Client: The target is UPF0102 protein AMK43_04565 from Leptotrichiaceae: MKKKREIGFEFEDLAKKYLIEKGMRYIESNFYTRYGEIDLIFTDEDDKILVFVEVRYRKNTEFGEPLETIDRRKLEKIMISSQIYIKEKRWKQNVRYDVIGIKKDKSGNNKIDWIKNAF

The starting minibinder is: METPEERHLRLRMALLRTLIMAIEKLESGAMTPAEFDAVVEEANKYVREDPSLAGAKANLVRFIRRRAQ

Consultant: Every structure and outcome here is a computed prediction, with no binding measurements behind it.

Client: The binder's N59, in helix 3, hydrogen-bonds to the target backbone at K116 and N117. Is N59H a neutral swap for binding?

Consultant: No, it's predicted to be detrimental. The mutant has no reliable placement on the target, probably because a histidine ring cannot reproduce the amide's hydrogen-bond geometry.

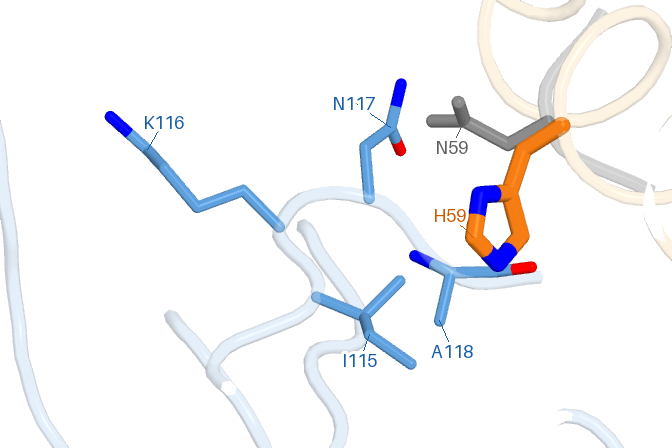
N59H is overlaid on the earlier pose, with the old side chain gray, the new one orange and target residues I115 to A118 blue. In every panel, a dashed line is a polar contact in that particular model; the discussion ignores those that don't recur across predictions.

Client: The binder's R66, in helix 3, forms a salt bridge with target E68. Is R66Y an improvement or a regression?

Consultant: Neither; it's predicted to perform on par, so arginine stays. Tyrosine finds no lasting partner, which suggests this salt bridge is dispensable.

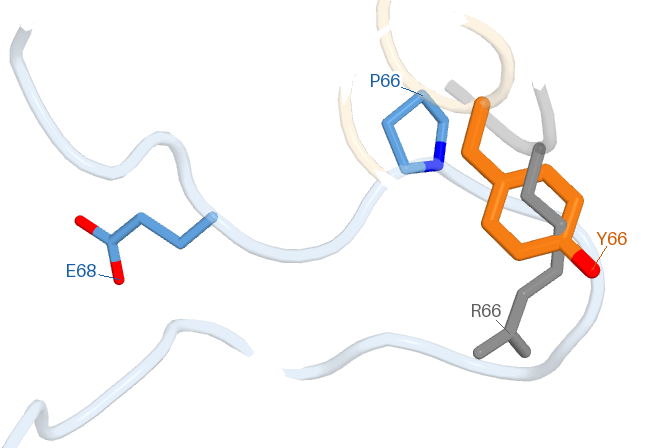
R66Y is shown with target P66 and E68.

Client: In binder helix 3, L60 only grazes target A118 and F119. Could L60Y give a tighter hold?

Consultant: No, the modelled hold stays similar. Tyrosine reaches target L67 and L75, but that packing brings no clear gain, and leucine remains.

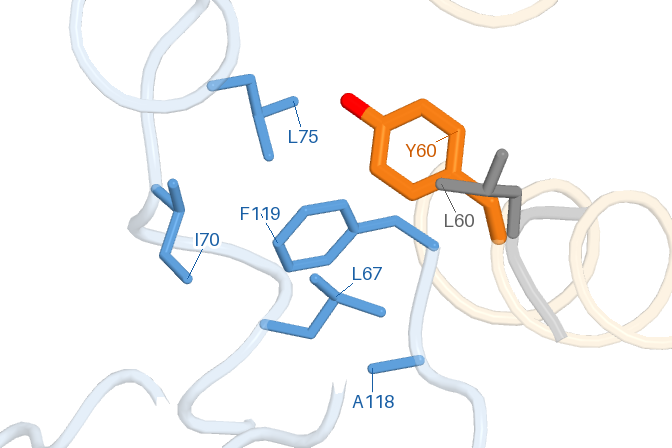
L60Y is shown with target L67, L75, A118 and F119.

Client: The binder's F63, also in helix 3, rests against target E68. Does F63A bind more tightly or more loosely?

Consultant: More tightly, by prediction, making it the best design so far. Alanine sits against target L67 and E68, while binder L9, N59 and R66 gain packing and I20 loses touch with target I70. Removing the bulky ring may let the helix settle closer.

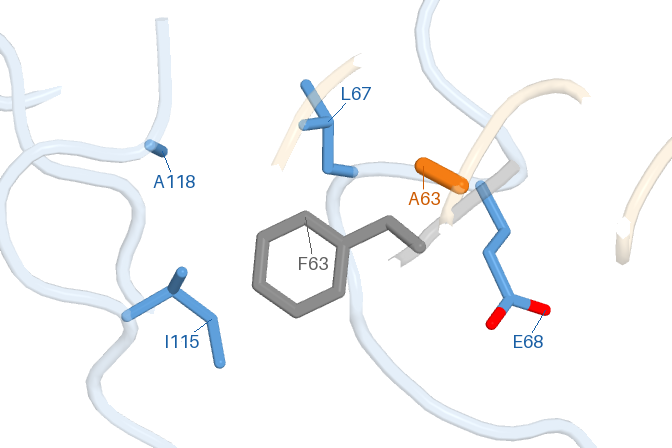
F63A is shown with target L67, E68, I115 and A118.

Client: In that design, M21 of helix 1 touches target R72. What is the expected effect of M21Q?

Consultant: Essentially none, so methionine stays. Glutamine loses the contact, which apparently contributes little.

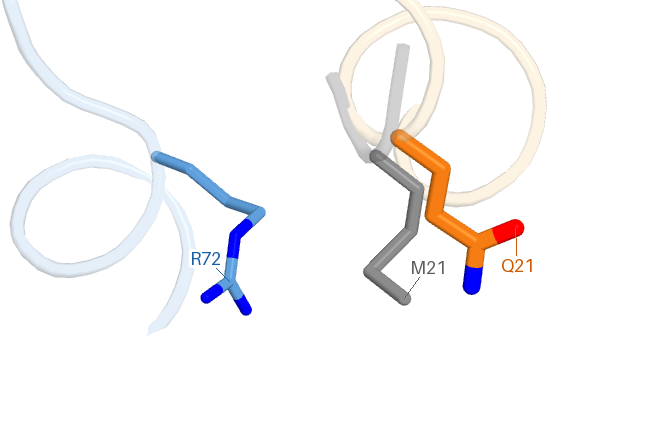
M21Q is shown with target R72.

Client: Binder N59 now hydrogen-bonds to the target's N117 backbone and touches A118. Is N59T neutral?

Consultant: No, the computed effect is detrimental. Threonine keeps the A118 contact but loses the hydrogen bond. Together with the histidine result, this suggests that asparagine's particular reach and shape matter.

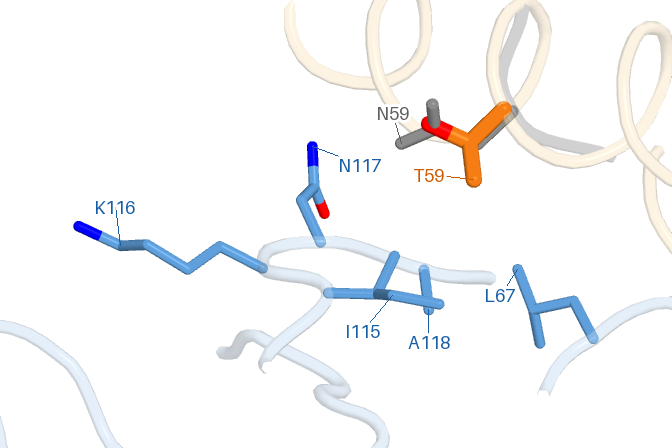
N59T is shown with target K116, N117 and A118.

Client: A56, in binder helix 3, lies against target F119. Is A56F an improvement or a regression?

Consultant: A large predicted regression, with no dependable bound arrangement. Aromatic rings can stack well, but there is probably no room for a second ring here.

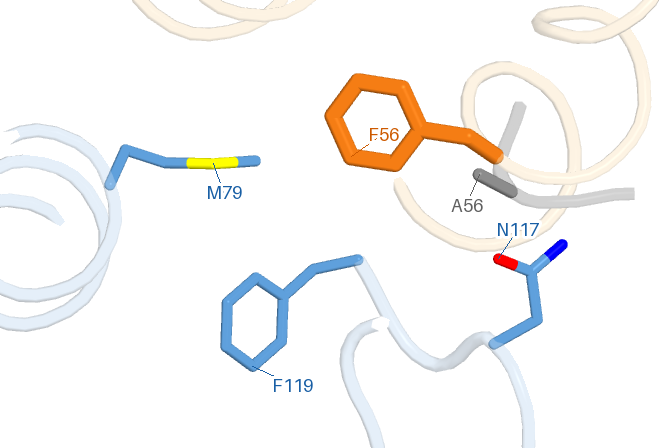
A56F is shown with target M79, N117 and F119.

Client: The binder's A58, in the same helix, has no consistent target contact. Could A58P tighten the hold?

Consultant: No, the predicted hold is far looser, and the binder's placement becomes uncertain. Proline lacks the backbone hydrogen-bond donor a helix needs, so it may distort the stretch carrying binder A56 and N59.

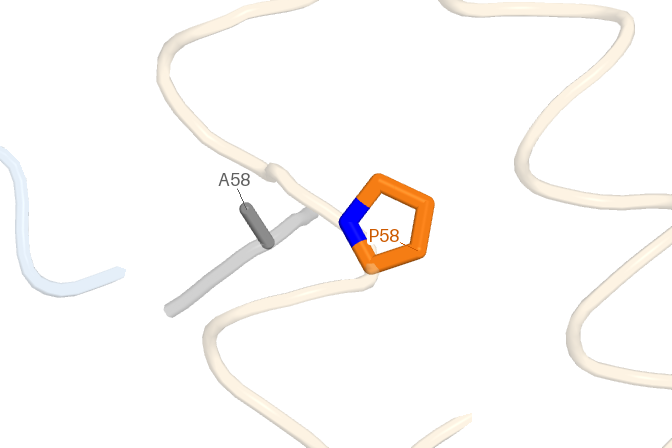
A58P is overlaid on the earlier pose, with no target residue close enough to draw.

Client: R62, in binder helix 3, makes a salt bridge with target E65. Is the R62E mutant tighter or looser than the best design so far?

Consultant: Looser, as modelled, with no convincing docked position. Reversing the charge likely turns attraction to E65 into repulsion.

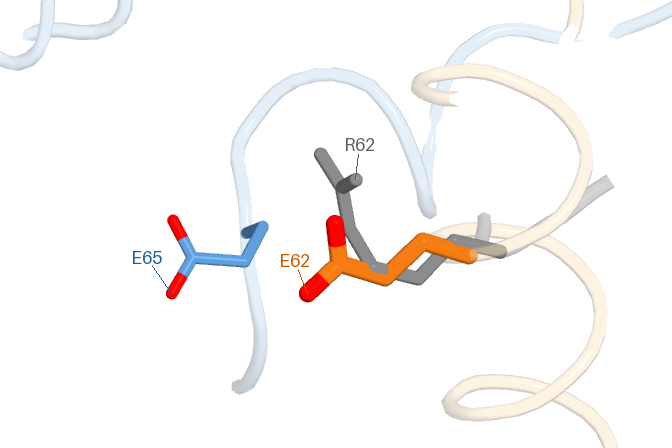
R62E is shown with target E65.

Client: R12, in binder helix 1, lies against target M79 and Y97 and hydrogen-bonds to the F119 backbone. In short, what should R12E do?

Consultant: It's expected to diminish binding greatly, and no trustworthy complex emerges. Glutamate is shorter and cannot donate that hydrogen bond, so it probably sacrifices both the packing and the polar anchor.

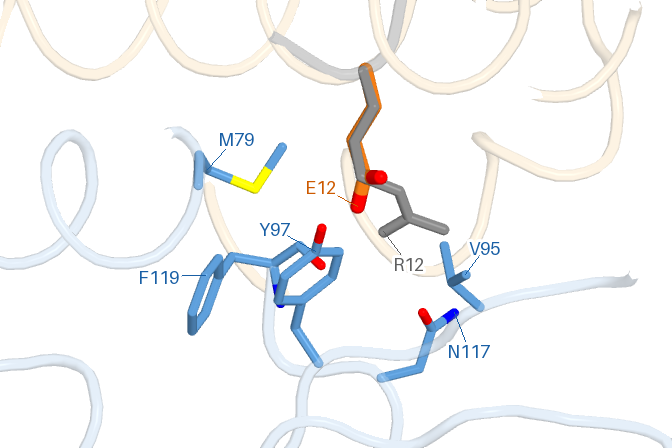
R12E is overlaid on the earlier pose beside target M79, Y97 and F119.

Client: G55, in binder helix 3, just brushes target N117. Is G55Y neutral?

Consultant: Yes, it's predicted to be neutral, so glycine stays. Tyrosine leans on N117, but a ring against this polar residue seems to add little.

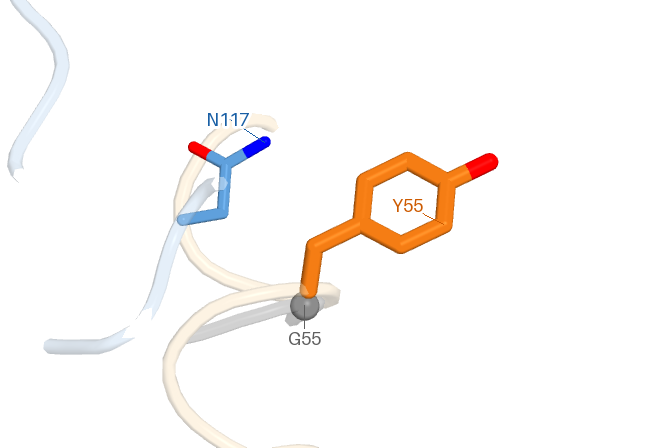
G55Y is shown with target N117.

Client: I23, in binder helix 1, makes no sustained target contact. Is I23G an improvement or a regression?

Consultant: A large predicted improvement, and it joins F63A in the best design so far. Glycine has no stable target contact either, though binder L16 gains packing against target E76. The contacts don't explain a gain this large. Losing the side chain might let the helices shift, but that is conjecture.

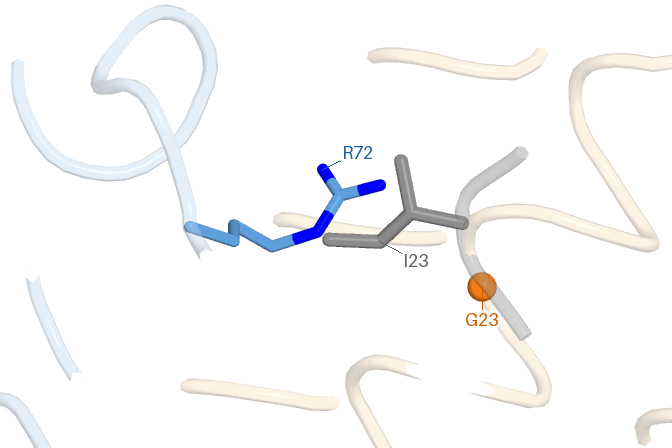
I23G is shown with target R72.

Client: Binder A63 sits against target L67 and E68. Could A63Q give a tighter hold?

Consultant: No, the computed hold is far looser, with no well-defined bound position. Both glutamine and phenylalanine fare worse than alanine, which points to limited space for polar and hydrophobic side chains alike.

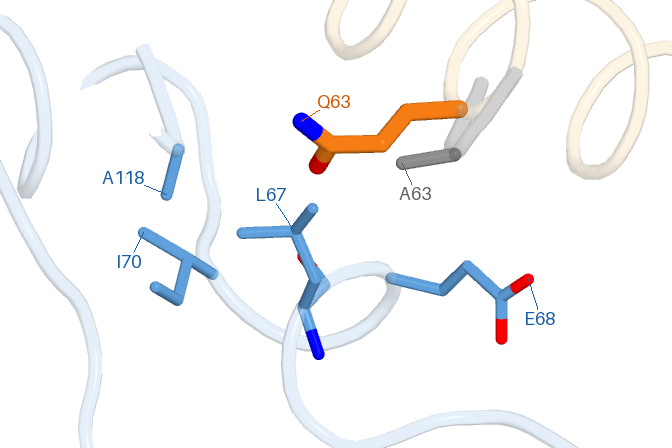
A63Q is shown with target L67, E68, I70 and A118.

Client: R17, in binder helix 1, lies along target E76 and forms a salt bridge with it. Is R17H tighter or looser?

Consultant: Far looser, by prediction. Histidine still touches E76 and hydrogen-bonds to it, but the salt bridge goes, and binder L16 loses contact with target E76 and M79. A short, mostly uncharged ring seems a poor substitute for arginine's reach and charge.

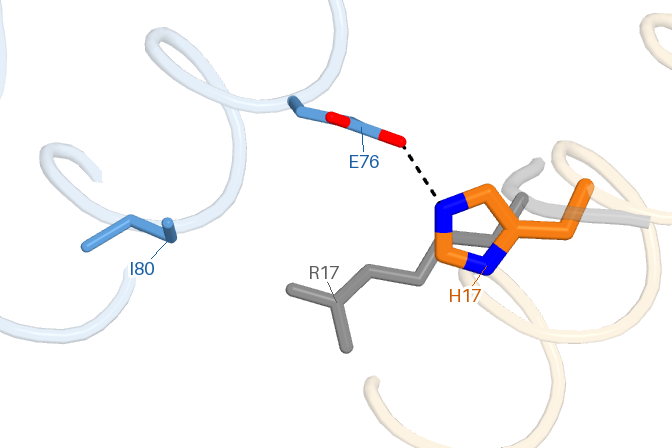
R17H is shown with target E76 and I80.

Client: Back at binder G55, which scarcely reaches target N117, what is the expected effect of G55T?

Consultant: No appreciable effect, so glycine again stays. Threonine rests against N117, while binder R66 loses a salt bridge to target E65. As with tyrosine, extra contact here appears to buy little.

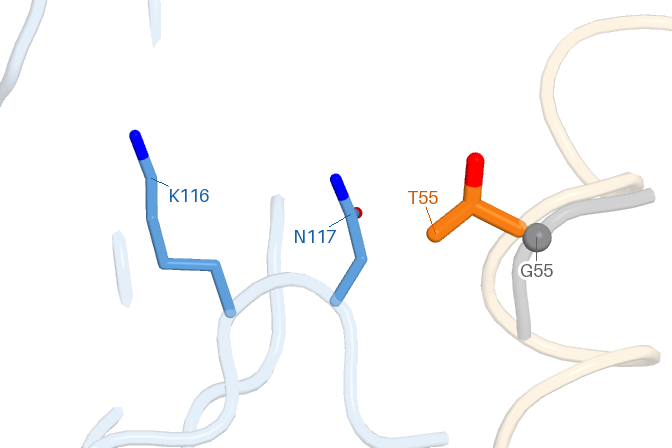
G55T is shown with target K116 and N117.

Client: E5, in binder helix 1, touches target K92. Is E5L neutral?

Consultant: No, it's predicted to be beneficial and is carried forward. Leucine keeps the K92 contact and adds target W91 and V95. Those nonpolar side chains, along with the lysine's hydrocarbon stem, likely suit leucine better than a charged glutamate.

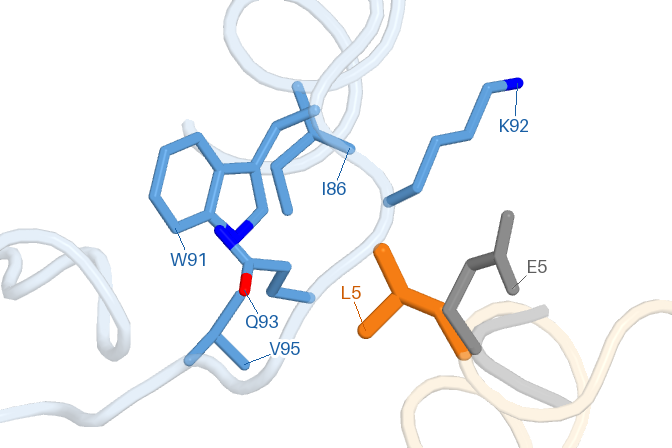
E5L is shown with target W91, K92 and V95.

Client: M31 sits in a binder loop without a regular target partner. Is M31I an improvement or a regression?

Consultant: Neither; predicted binding is on par, and methionine stays. Isoleucine also makes no lasting contact, as might be expected of a conservative swap away from the interface.

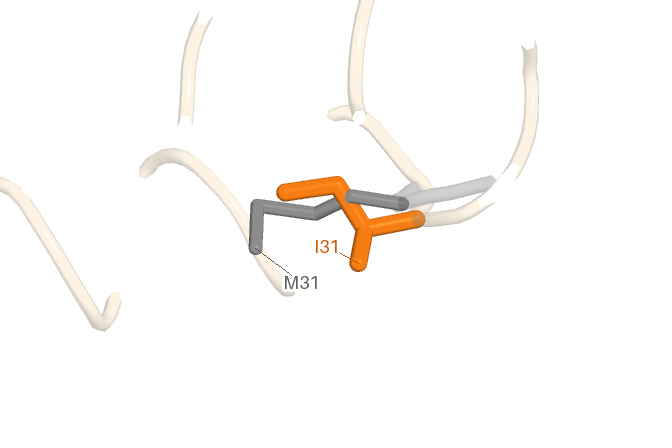
M31I is shown with no target residue close enough to draw.

Client: Which design comes out best overall?

Consultant: The E5L/I23G/F63A mutant, which is predicted to bind far better than the start and has a confidently modelled interface. Its sequence is: METPLERHLRLRMALLRTLIMAGEKLESGAMTPAEFDAVVEEANKYVREDPSLAGAKANLVRAIRRRAQ

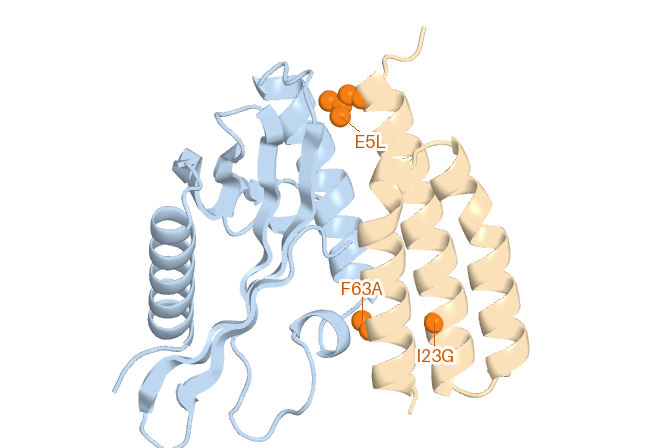
The final complex has the target in pale blue and the binder in pale orange, with the E5L/I23G/F63A changes as orange spheres.

Client: What does this target want from a binder?

Consultant: On binder helix 1, the predictions favor a hydrophobic residue at position 5, against target W91 and V95. They also favor arginine at 12, to reach the target's F119 backbone, and at 17, to pair with target E76. Binder L9, M13, L16 and I20 supply further packing, though no swap tests them. Glycine is favored over isoleucine at 23, for unclear reasons.

On binder helix 3, they favor small side chains at 56 and 63, asparagine at 59 for the target backbone at K116 and N117, and a positive charge at 62 facing target E65. Added contact at binder positions 55 and 60 brings no clear predicted benefit. The predictions argue against bulk at 56 or 63, acidic residues at 12 or 62, histidine at 17, histidine or threonine at 59, and proline at 58.